# A nanobody against a bacterial pleckstrin homology domain

The surface we are looking at is a short strand lying beside a helix, with nonpolar side chains in the middle and charged ones at the rim. It belongs to a pleckstrin homology domain-containing protein from Alphaproteobacteria, and the binder covering it is a nanobody. Nothing here is measured: every structure and every outcome is a prediction.

Here is the target: MGILNATTASANEFAEKHGHALVEGEQVLVVFKTIRDWIAFTDWRVIYVDVQGLTGSKKQYLTVPYRAINAYAIESAGTFDLDAEIKIFLSGHNPIQFKIGRDSDVGGLQRLFADKLNR

And here is the starting nanobody: QVQLQESGGGLVQPGGSLRLSCAASGFTFSDYYMSWVRQAPGEGREWVSTINWDGSKTYYADSVKGRFTIARDNVKNTLYLLMDSLKSDDTAVYYCARQYMPYSGASYWGQGTQVTVSS

Structure prediction before any mutation:
């Protein structure tokens, strides 16, 4: 299993911990958190926060403009699987991929992608 | 094109009631979570209540639980907040907000309606 499990996190928590990475007027719409990493969807872009090192003292902030997303996939394994697997395909980078539980409302993420990518 | 327009605010005495409305247009109302958020003078925005796309799930901040009722009418594309047992601490501008998921940031906000509770 090479895909990290993620849970929904609050937009306020992301802004408190990583707000220096946001520009004025940028709104955080949906946030997921793995054990250490963050995936934030804003009204402008996706921000992947890669937390590194034993103490988490190093952080990399990967910015992905929505126009840089080639495709996305949302896969549910059937009626007995409570998780959905998310892949975001990028030019020249490995995909961003993670699993979320059904309690995270995959429909909301699908709506966000439809709003931001189908322009 | 997305528009959210609140109404129904006003001046009311402690213990009184008000019903707020939010008229929605420019999007498929029944596809989204809707929320009420308030902002008291000199303070940050405080989440009040959220309702899912068909109204089957509702969520309330502890400060309003048991006193406020959120509702939606997907035929009229209108969100409601029924406020009972109002207290001076409820004085704020109340905003209607569209969300992709509960507890996430808003994708759009209304202009707000003032509620003032004073004796």
């Amino acid at each position: 299993m090479g895909i990290l499990n993620a849970t929904t996190a609050s937009a306020n928590e992301f802004a408190e911990k990583h707000g220096h990475a946001l520009v004025e007027g940028e709104q955080v719409l949906v946030v997921f958190k793995t054990i250490r990493d963050w995936i934030a969807f804003t009204d402008w872009r996706v921000i992947y926060v890669d937390v590194q090192g034993l103490t988490g003292s190093k952080k990399q902030y990967l910015t992905v403009p929505y126009r840089a997303i080639n495709a996305y996939a949302i896969e549910s394994a059937g009626t007995f699987d409570l998780d959905a697997e998310i892949k975001i395909f990028l030019s020249g980078h490995n995909p961003i991929q993670f699993k979320i539980g059904r309690d995270s409302d995959v429909g909301g993420l699908q709506r966000l992608f439809a709003d931001k990518l189908n322009r | 094109q997305v528009q959210l327009q609140e109404s129904g605010g006003g001046l009311v005495q402690p213990g009184g009631s008000l019903r707020l409305s939010c008229a929605a247009s420019g999007f498929t109302f029944s596809d989204y979570y809707m929320s009420w958020v308030r902002q008291a003078p000199g303070e940050g925005r405080e989440w009040v209540s959220t309702i899912n796309w068909d109204g089957s799930k509702t969520y309330y901040a502890d400060s309003v639980k048991g006193r406020f009722t959120i509702a939606r009418d997907n035929v009229k594309n209108t969100l409601y907040l029924l406020m009972d047992s109002l207290k001076s601490d409820d004085t704020a501008v109340y905003y209607c907000a569209r969300q992709y998921m509960p507890y996430s940031g808003a994708s759009y906000w209304g202009q707000g309606t003032q509620v003032t509770v004073s004796s």

Numbering runs sequentially along each chain, without an antibody scheme. Each trial swaps one or two nanobody residues in the template, our name for the best design so far.

## CDR3 and the target's strand

We begin in CDR3, with Q to L at position 99 and G to P at position 105. The result is expected to be a weaker binder, so the template stays. Q99 has no lasting contact with the target, while G105 makes a backbone-to-backbone hydrogen bond with target L29. The variant cannot be placed reliably. Proline restricts the backbone and lacks an amide hydrogen, which might disturb that bond, but either swap could be responsible.

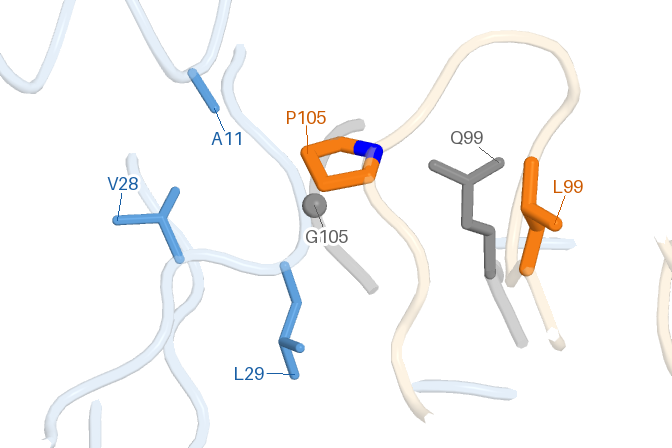
Q to L at 99 and G to P at 105, old side chains gray and new ones orange, with target A11, V28 and L29 in blue. Throughout, dashed lines are the polar contacts of just the one model drawn; the text counts only contacts that most of the models share.

Trial 2 makes two more CDR3 swaps, A to V at position 106 and S to D at position 107, and is expected to give a stronger binder. Valine grazes target Q27 and L29 just as alanine does. Aspartate rests against target L29, which serine only brushes. That closer fit may help, though we cannot separate the swaps. Both enter the template.

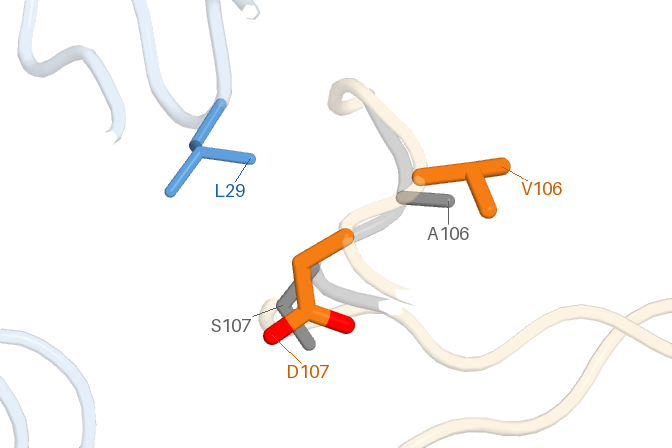
A to V at 106 and S to D at 107, with target L29.

Next comes Y to N at position 32, in CDR1, with G to M at position 105. We expect a much weaker binder and keep neither swap. In the template, Y32 hydrogen-bonds to target D115 and G105 to the backbone of target L29; the variant has no dependable placement. Asparagine may be too short to reach, and methionine may crowd the strand.

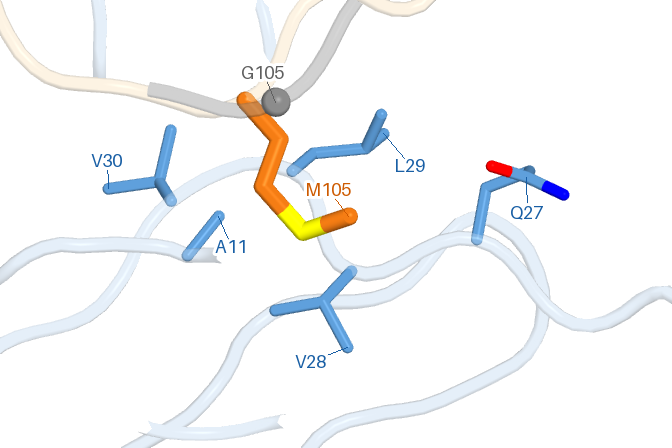
G to M at 105, laid onto the template's pose, with target A11 and Q27 through V30.

With S to W at position 104 and G to L at position 105, trial 4 is also expected to be a much weaker binder. The template's S104 lightly touches target A11, L29 and V30, right beside the backbone bond made by G105. With both enlarged, the nanobody's position becomes uncertain, perhaps because the loop can no longer approach the strand.

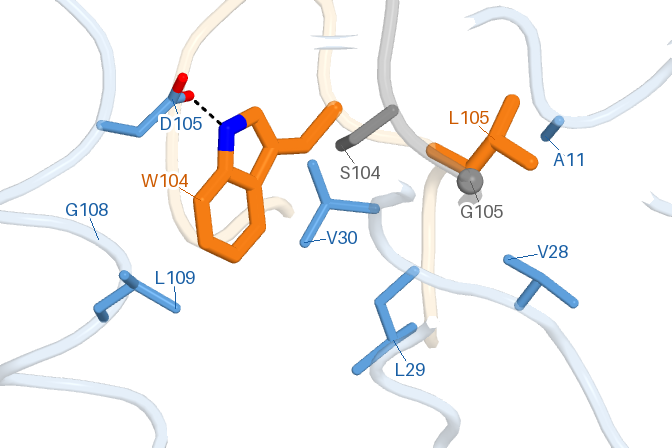
S to W at 104 and G to L at 105, with target A11, L29, V30 and L109.

Trial 5 pairs W to Y at position 53, in CDR2, with G to F at position 105, and the prediction is a much weaker binder. W53 lies against target D105 and R111, but we have no trustworthy contacts for either new residue. Tyrosine keeps an aromatic ring, whereas phenylalanine adds one where there was no side chain. That makes position 105 the likelier cause, though it is not isolated.

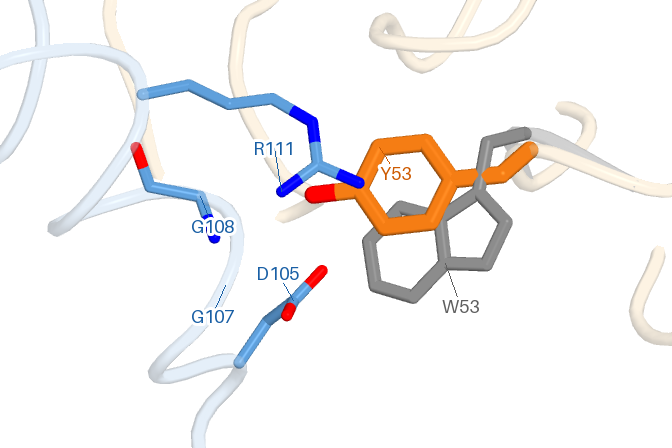
W to Y at 53, laid onto the template's pose, with target D105, G107, G108 and R111.

## Between strand and helix

Trial 6 swaps M to D at position 101, in CDR3, and is expected to yield a much weaker binder. Methionine nestles among target V30, F32, D105, G108 and L109, a mostly nonpolar patch. The variant finds no convincing position. Aspartate would probably have to shed water to enter this patch, and would bring its negative charge near target D105.

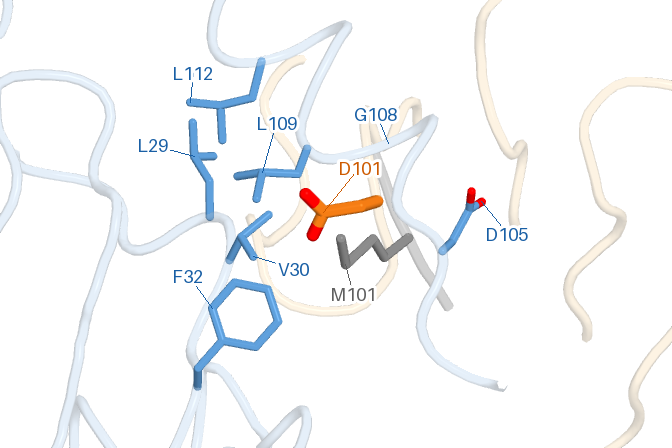
M to D at 101, laid onto the template's pose, with target V30, F32, D105 and L109.

What about M to F at position 101? Again we expect a much weaker binder. Methionine's contacts across strand and helix give way to an uncertain arrangement. Being nonpolar is apparently not enough: a rigid ring may not fit where a slender, flexible chain does.

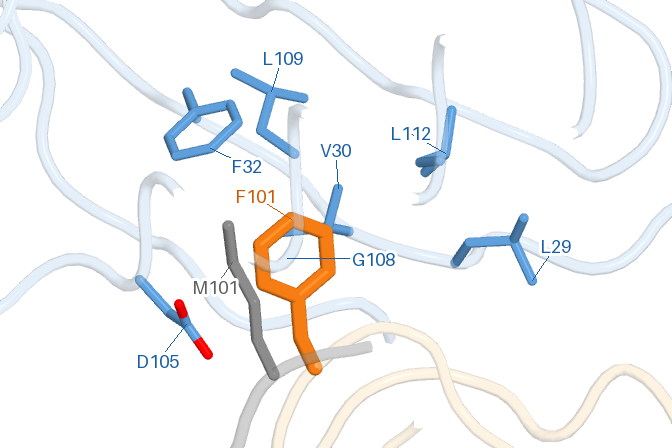
M to F at 101, with target V30, F32, G108 and L109.

M to R at position 101, in trial 8, is likewise expected to make a much weaker binder. Arginine is flexible and could in principle pair with target D105, yet no reliable complex emerges. Its bulky, charged tip probably suits target V30, F32 and L109 poorly. The template keeps methionine.

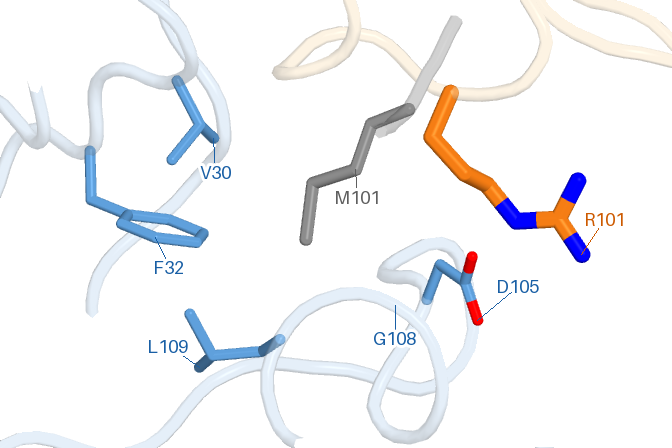
M to R at 101, with target V30, F32, D105, G108 and L109.

## The helix and its charged rim

Trial 9 swaps W to Q at position 53, and this design is expected to be a stronger binder. Tryptophan leans on target D105 and R111, whereas glutamine only skims target G108. The gains appear in CDR1: nanobody D31 trades a backbone hydrogen bond to target R111 for a salt bridge, and Y32 settles against the same arginine. Removing the large ring may free that arginine to engage CDR1. Q53 joins the template.

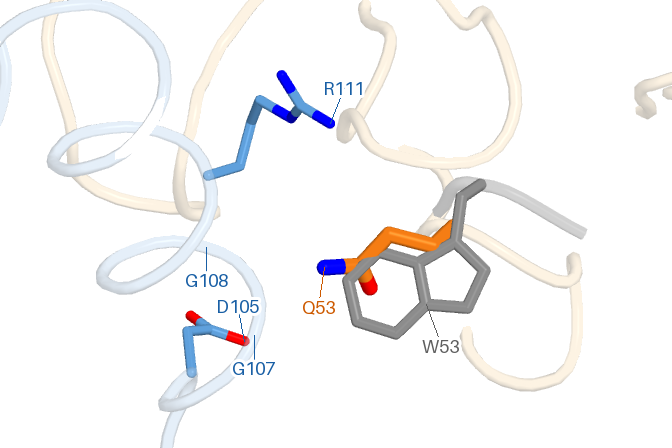
W to Q at 53, with target D105, G107, G108 and R111.

From Y to F at position 32, in trial 10, we expect a weaker binder. The ring still lies against target R111, but the hydrogen bond to target D115 is gone. Since the residues differ only by a hydroxyl, that bond is the likely reason. Tyrosine stays.

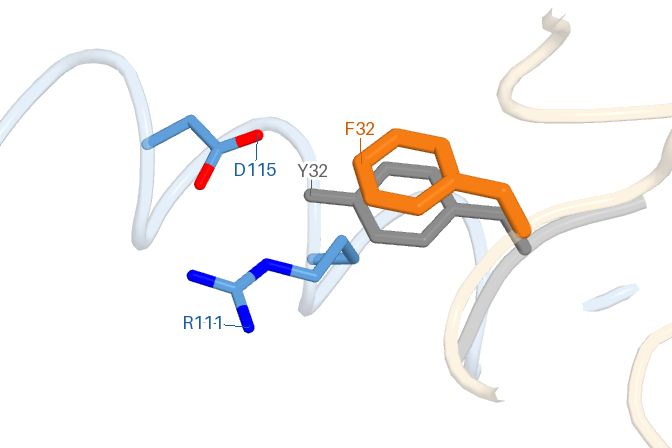
Y to F at 32, with target R111 and D115.

Trial 11 combines Q to L at position 53 with D to L at position 107, and a much weaker binder is expected. In the template, Q53 just reaches target G108 and D107 sits against target L29; the variant cannot be positioned with confidence. These sites may prefer polar side chains, but the contacts do not tell us which swap matters.

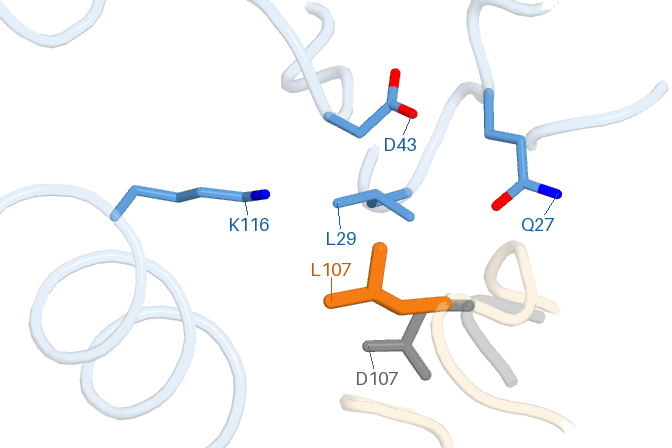
D to L at 107, with target Q27, L29, D43 and K116.

## From the N-terminal segment across to the helix

Now take Y to M at position 103 and V to L at position 106, both in CDR3. This is expected to be a much weaker binder. Y103 brushes target S10 and A11, while methionine there makes a backbone-to-backbone hydrogen bond with A11. At position 106, a faint contact moves from target L29 to Q27. The nanobody also shifts on the target, which may cost more than the new bond returns.

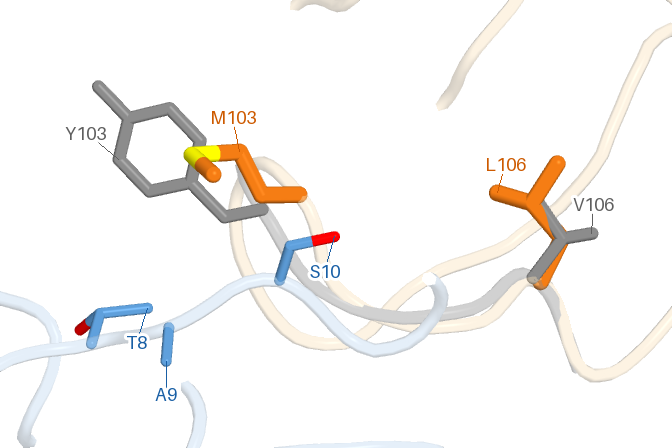
Y to M at 103 and V to L at 106, with target T8, A9 and S10.

In trial 13, Q to L at position 53 and G to S at position 105 give what is predicted to be a much weaker binder. The template's light touch on target G108 and backbone bond to target L29 have no reliable counterparts in the variant. Even serine may be too large at 105, but L53 also appears in trial 11 and could contribute.

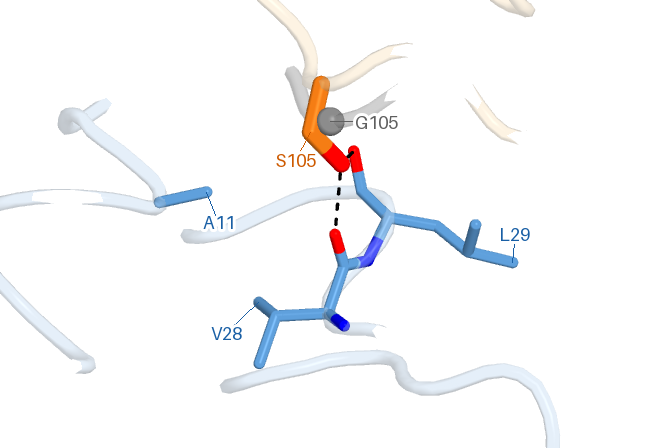
G to S at 105, with target A11, V28 and L29.

Trial 14, Y to F at position 100 in CDR3, is expected to be a much weaker binder. Y100 spans strand and helix, contacting target L29, V30, R111, L112 and D115, and hydrogen-bonding to that aspartate. Phenylalanine keeps the ring, yet the placement becomes doubtful. We can infer that the hydroxyl helps anchor the ring across this surface.

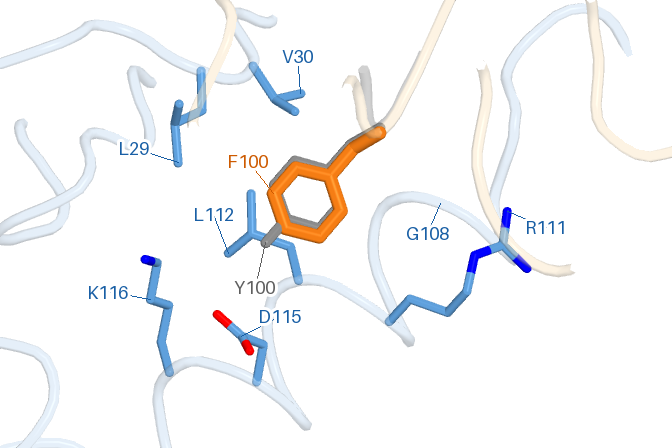
Y to F at 100, with target L29, V30, R111, L112 and D115.

For M to Y at position 101 with Y to S at position 103, the expectation is again a much weaker binder. M101 fills the patch around target V30, F32 and L109, while Y103 only grazes target S10 and A11. The variant has no settled position. Trouble with a ring at 101 would agree with trial 7, although the serine may add to it.

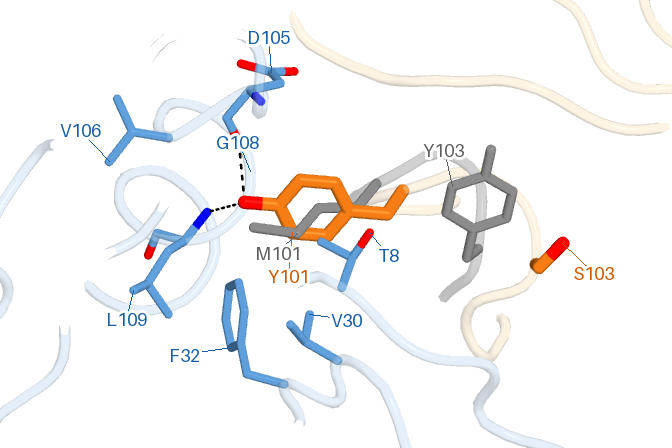
M to Y at 101 and Y to S at 103, with target T8, V30, F32 and L109.

Trial 16 makes a single swap, Y to I at position 103, and we expect a weaker binder. Where tyrosine has only glancing contacts, isoleucine lies along target T8, A9 and S10 and forms a backbone-to-backbone hydrogen bond with A11. The contacts look richer, so they do not explain the outcome. Our template is still the one from trial 9.

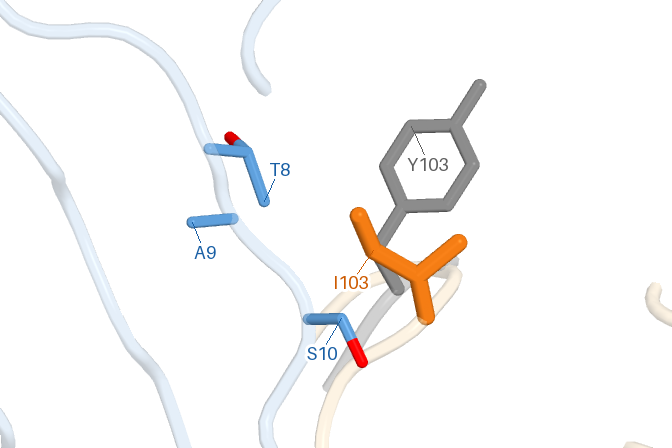
Y to I at 103, with target T8, A9 and S10.

P to A at position 102, in trial 17, is expected to produce a stronger binder. Neither residue stays in contact with the target, and nanobody S104 loses a hydrogen bond to the backbone of target L29. The contacts offer no explanation, though removing proline's ring may let CDR3 sit more comfortably. A102 goes into the template.

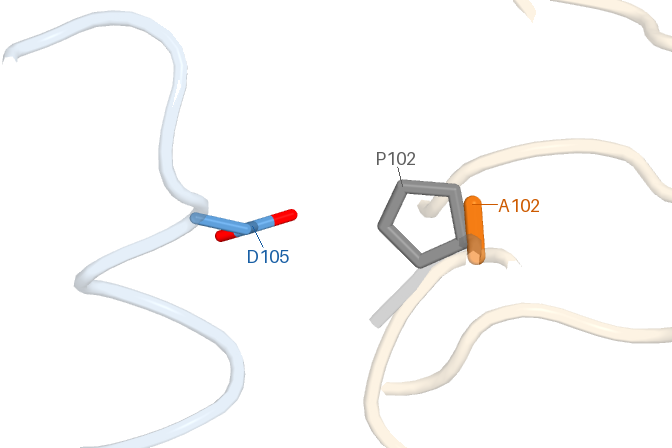
P to A at 102, with target D105.

Trial 18 takes G to P at position 105 on its own, and a much weaker binder is predicted. The backbone bond to target L29 disappears, and the nanobody sits differently, with proline against target H93. Here the loss does trace to position 105. Glycine probably permits a close approach, or a backbone shape, that pairing with the strand requires.

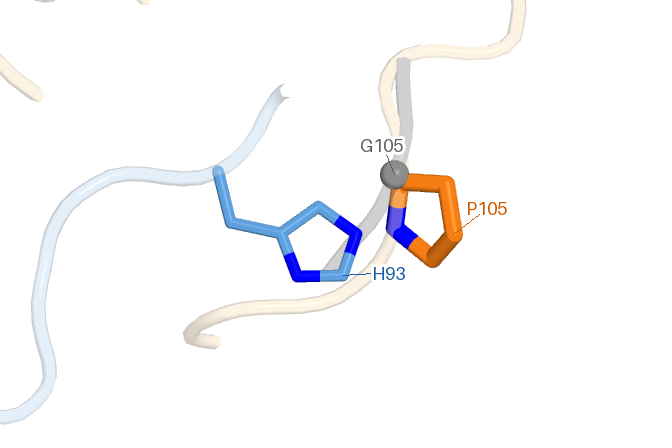
G to P at 105, the old binder laid onto the new pose, with target H93.

Trial 19 swaps Q to W at position 53 and is expected to be a weaker binder. In this template, Q53 hydrogen-bonds to target D105; tryptophan gives that up to lean on target R111. Nanobody Y100 gains contact with target G108, and nanobody D107 with target L29, but M101 loses target L109. Those losses seem to outweigh the gains. The direction agrees with trial 9, and glutamine stays.

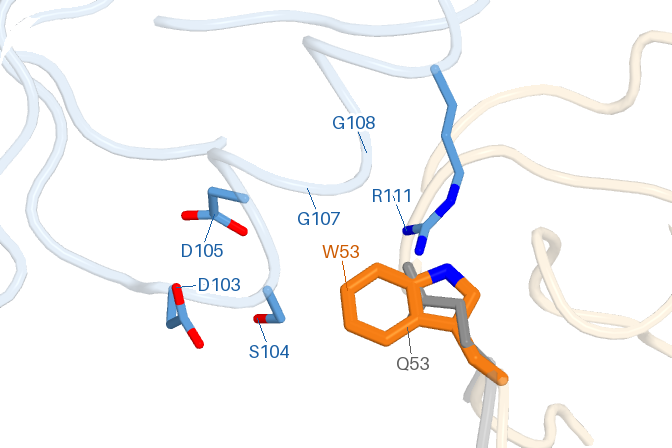
Q to W at 53, with target D105, G107, G108 and R111.

## The whole interface

The best design overall comes from trial 17. It carries W to Q at position 53, P to A at position 102, A to V at position 106 and S to D at position 107. It is expected to be a much stronger binder than the start, with moderate confidence in the modelled interface.

Its sequence is: QVQLQESGGGLVQPGGSLRLSCAASGFTFSDYYMSWVRQAPGEGREWVSTINQDGSKTYYADSVKGRFTIARDNVKNTLYLLMDSLKSDDTAVYYCARQYMAYSGVDYWGQGTQVTVSS

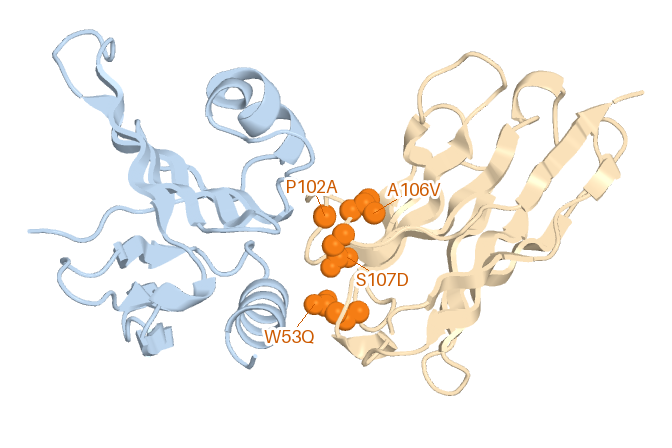
The final complex, target pale blue and nanobody pale orange, with side chains that differ from the start as orange spheres.

So what does this target want? At the centre, the predictions favor tyrosine at nanobody position 100, its ring across strand and helix and its hydroxyl available to target D115. Beside it they favor flexible, nonpolar methionine at 101, against target V30, F32 and L109. They also favor glycine at 105, bonded to the backbone of target L29. Every variant replacing it is predicted to be weaker, though only proline is tried alone.

At the rim, the predictions favor polar partners for the target's charges. Nanobody D31 and Y32 meet target R111, nanobody Y32 and R98 meet target D115, and nanobody Y33 and Q53 hydrogen-bond to target D105. Within CDR3 they prefer alanine at 102, tyrosine at 103, and V106 with D107 as a pair, even though that aspartate ends up near the like charge of target D115.

They argue against a ring or a charge at nanobody position 101, tryptophan at 53, replacing the glycine at 105, and removing the tyrosine hydroxyl at either 32 or 100.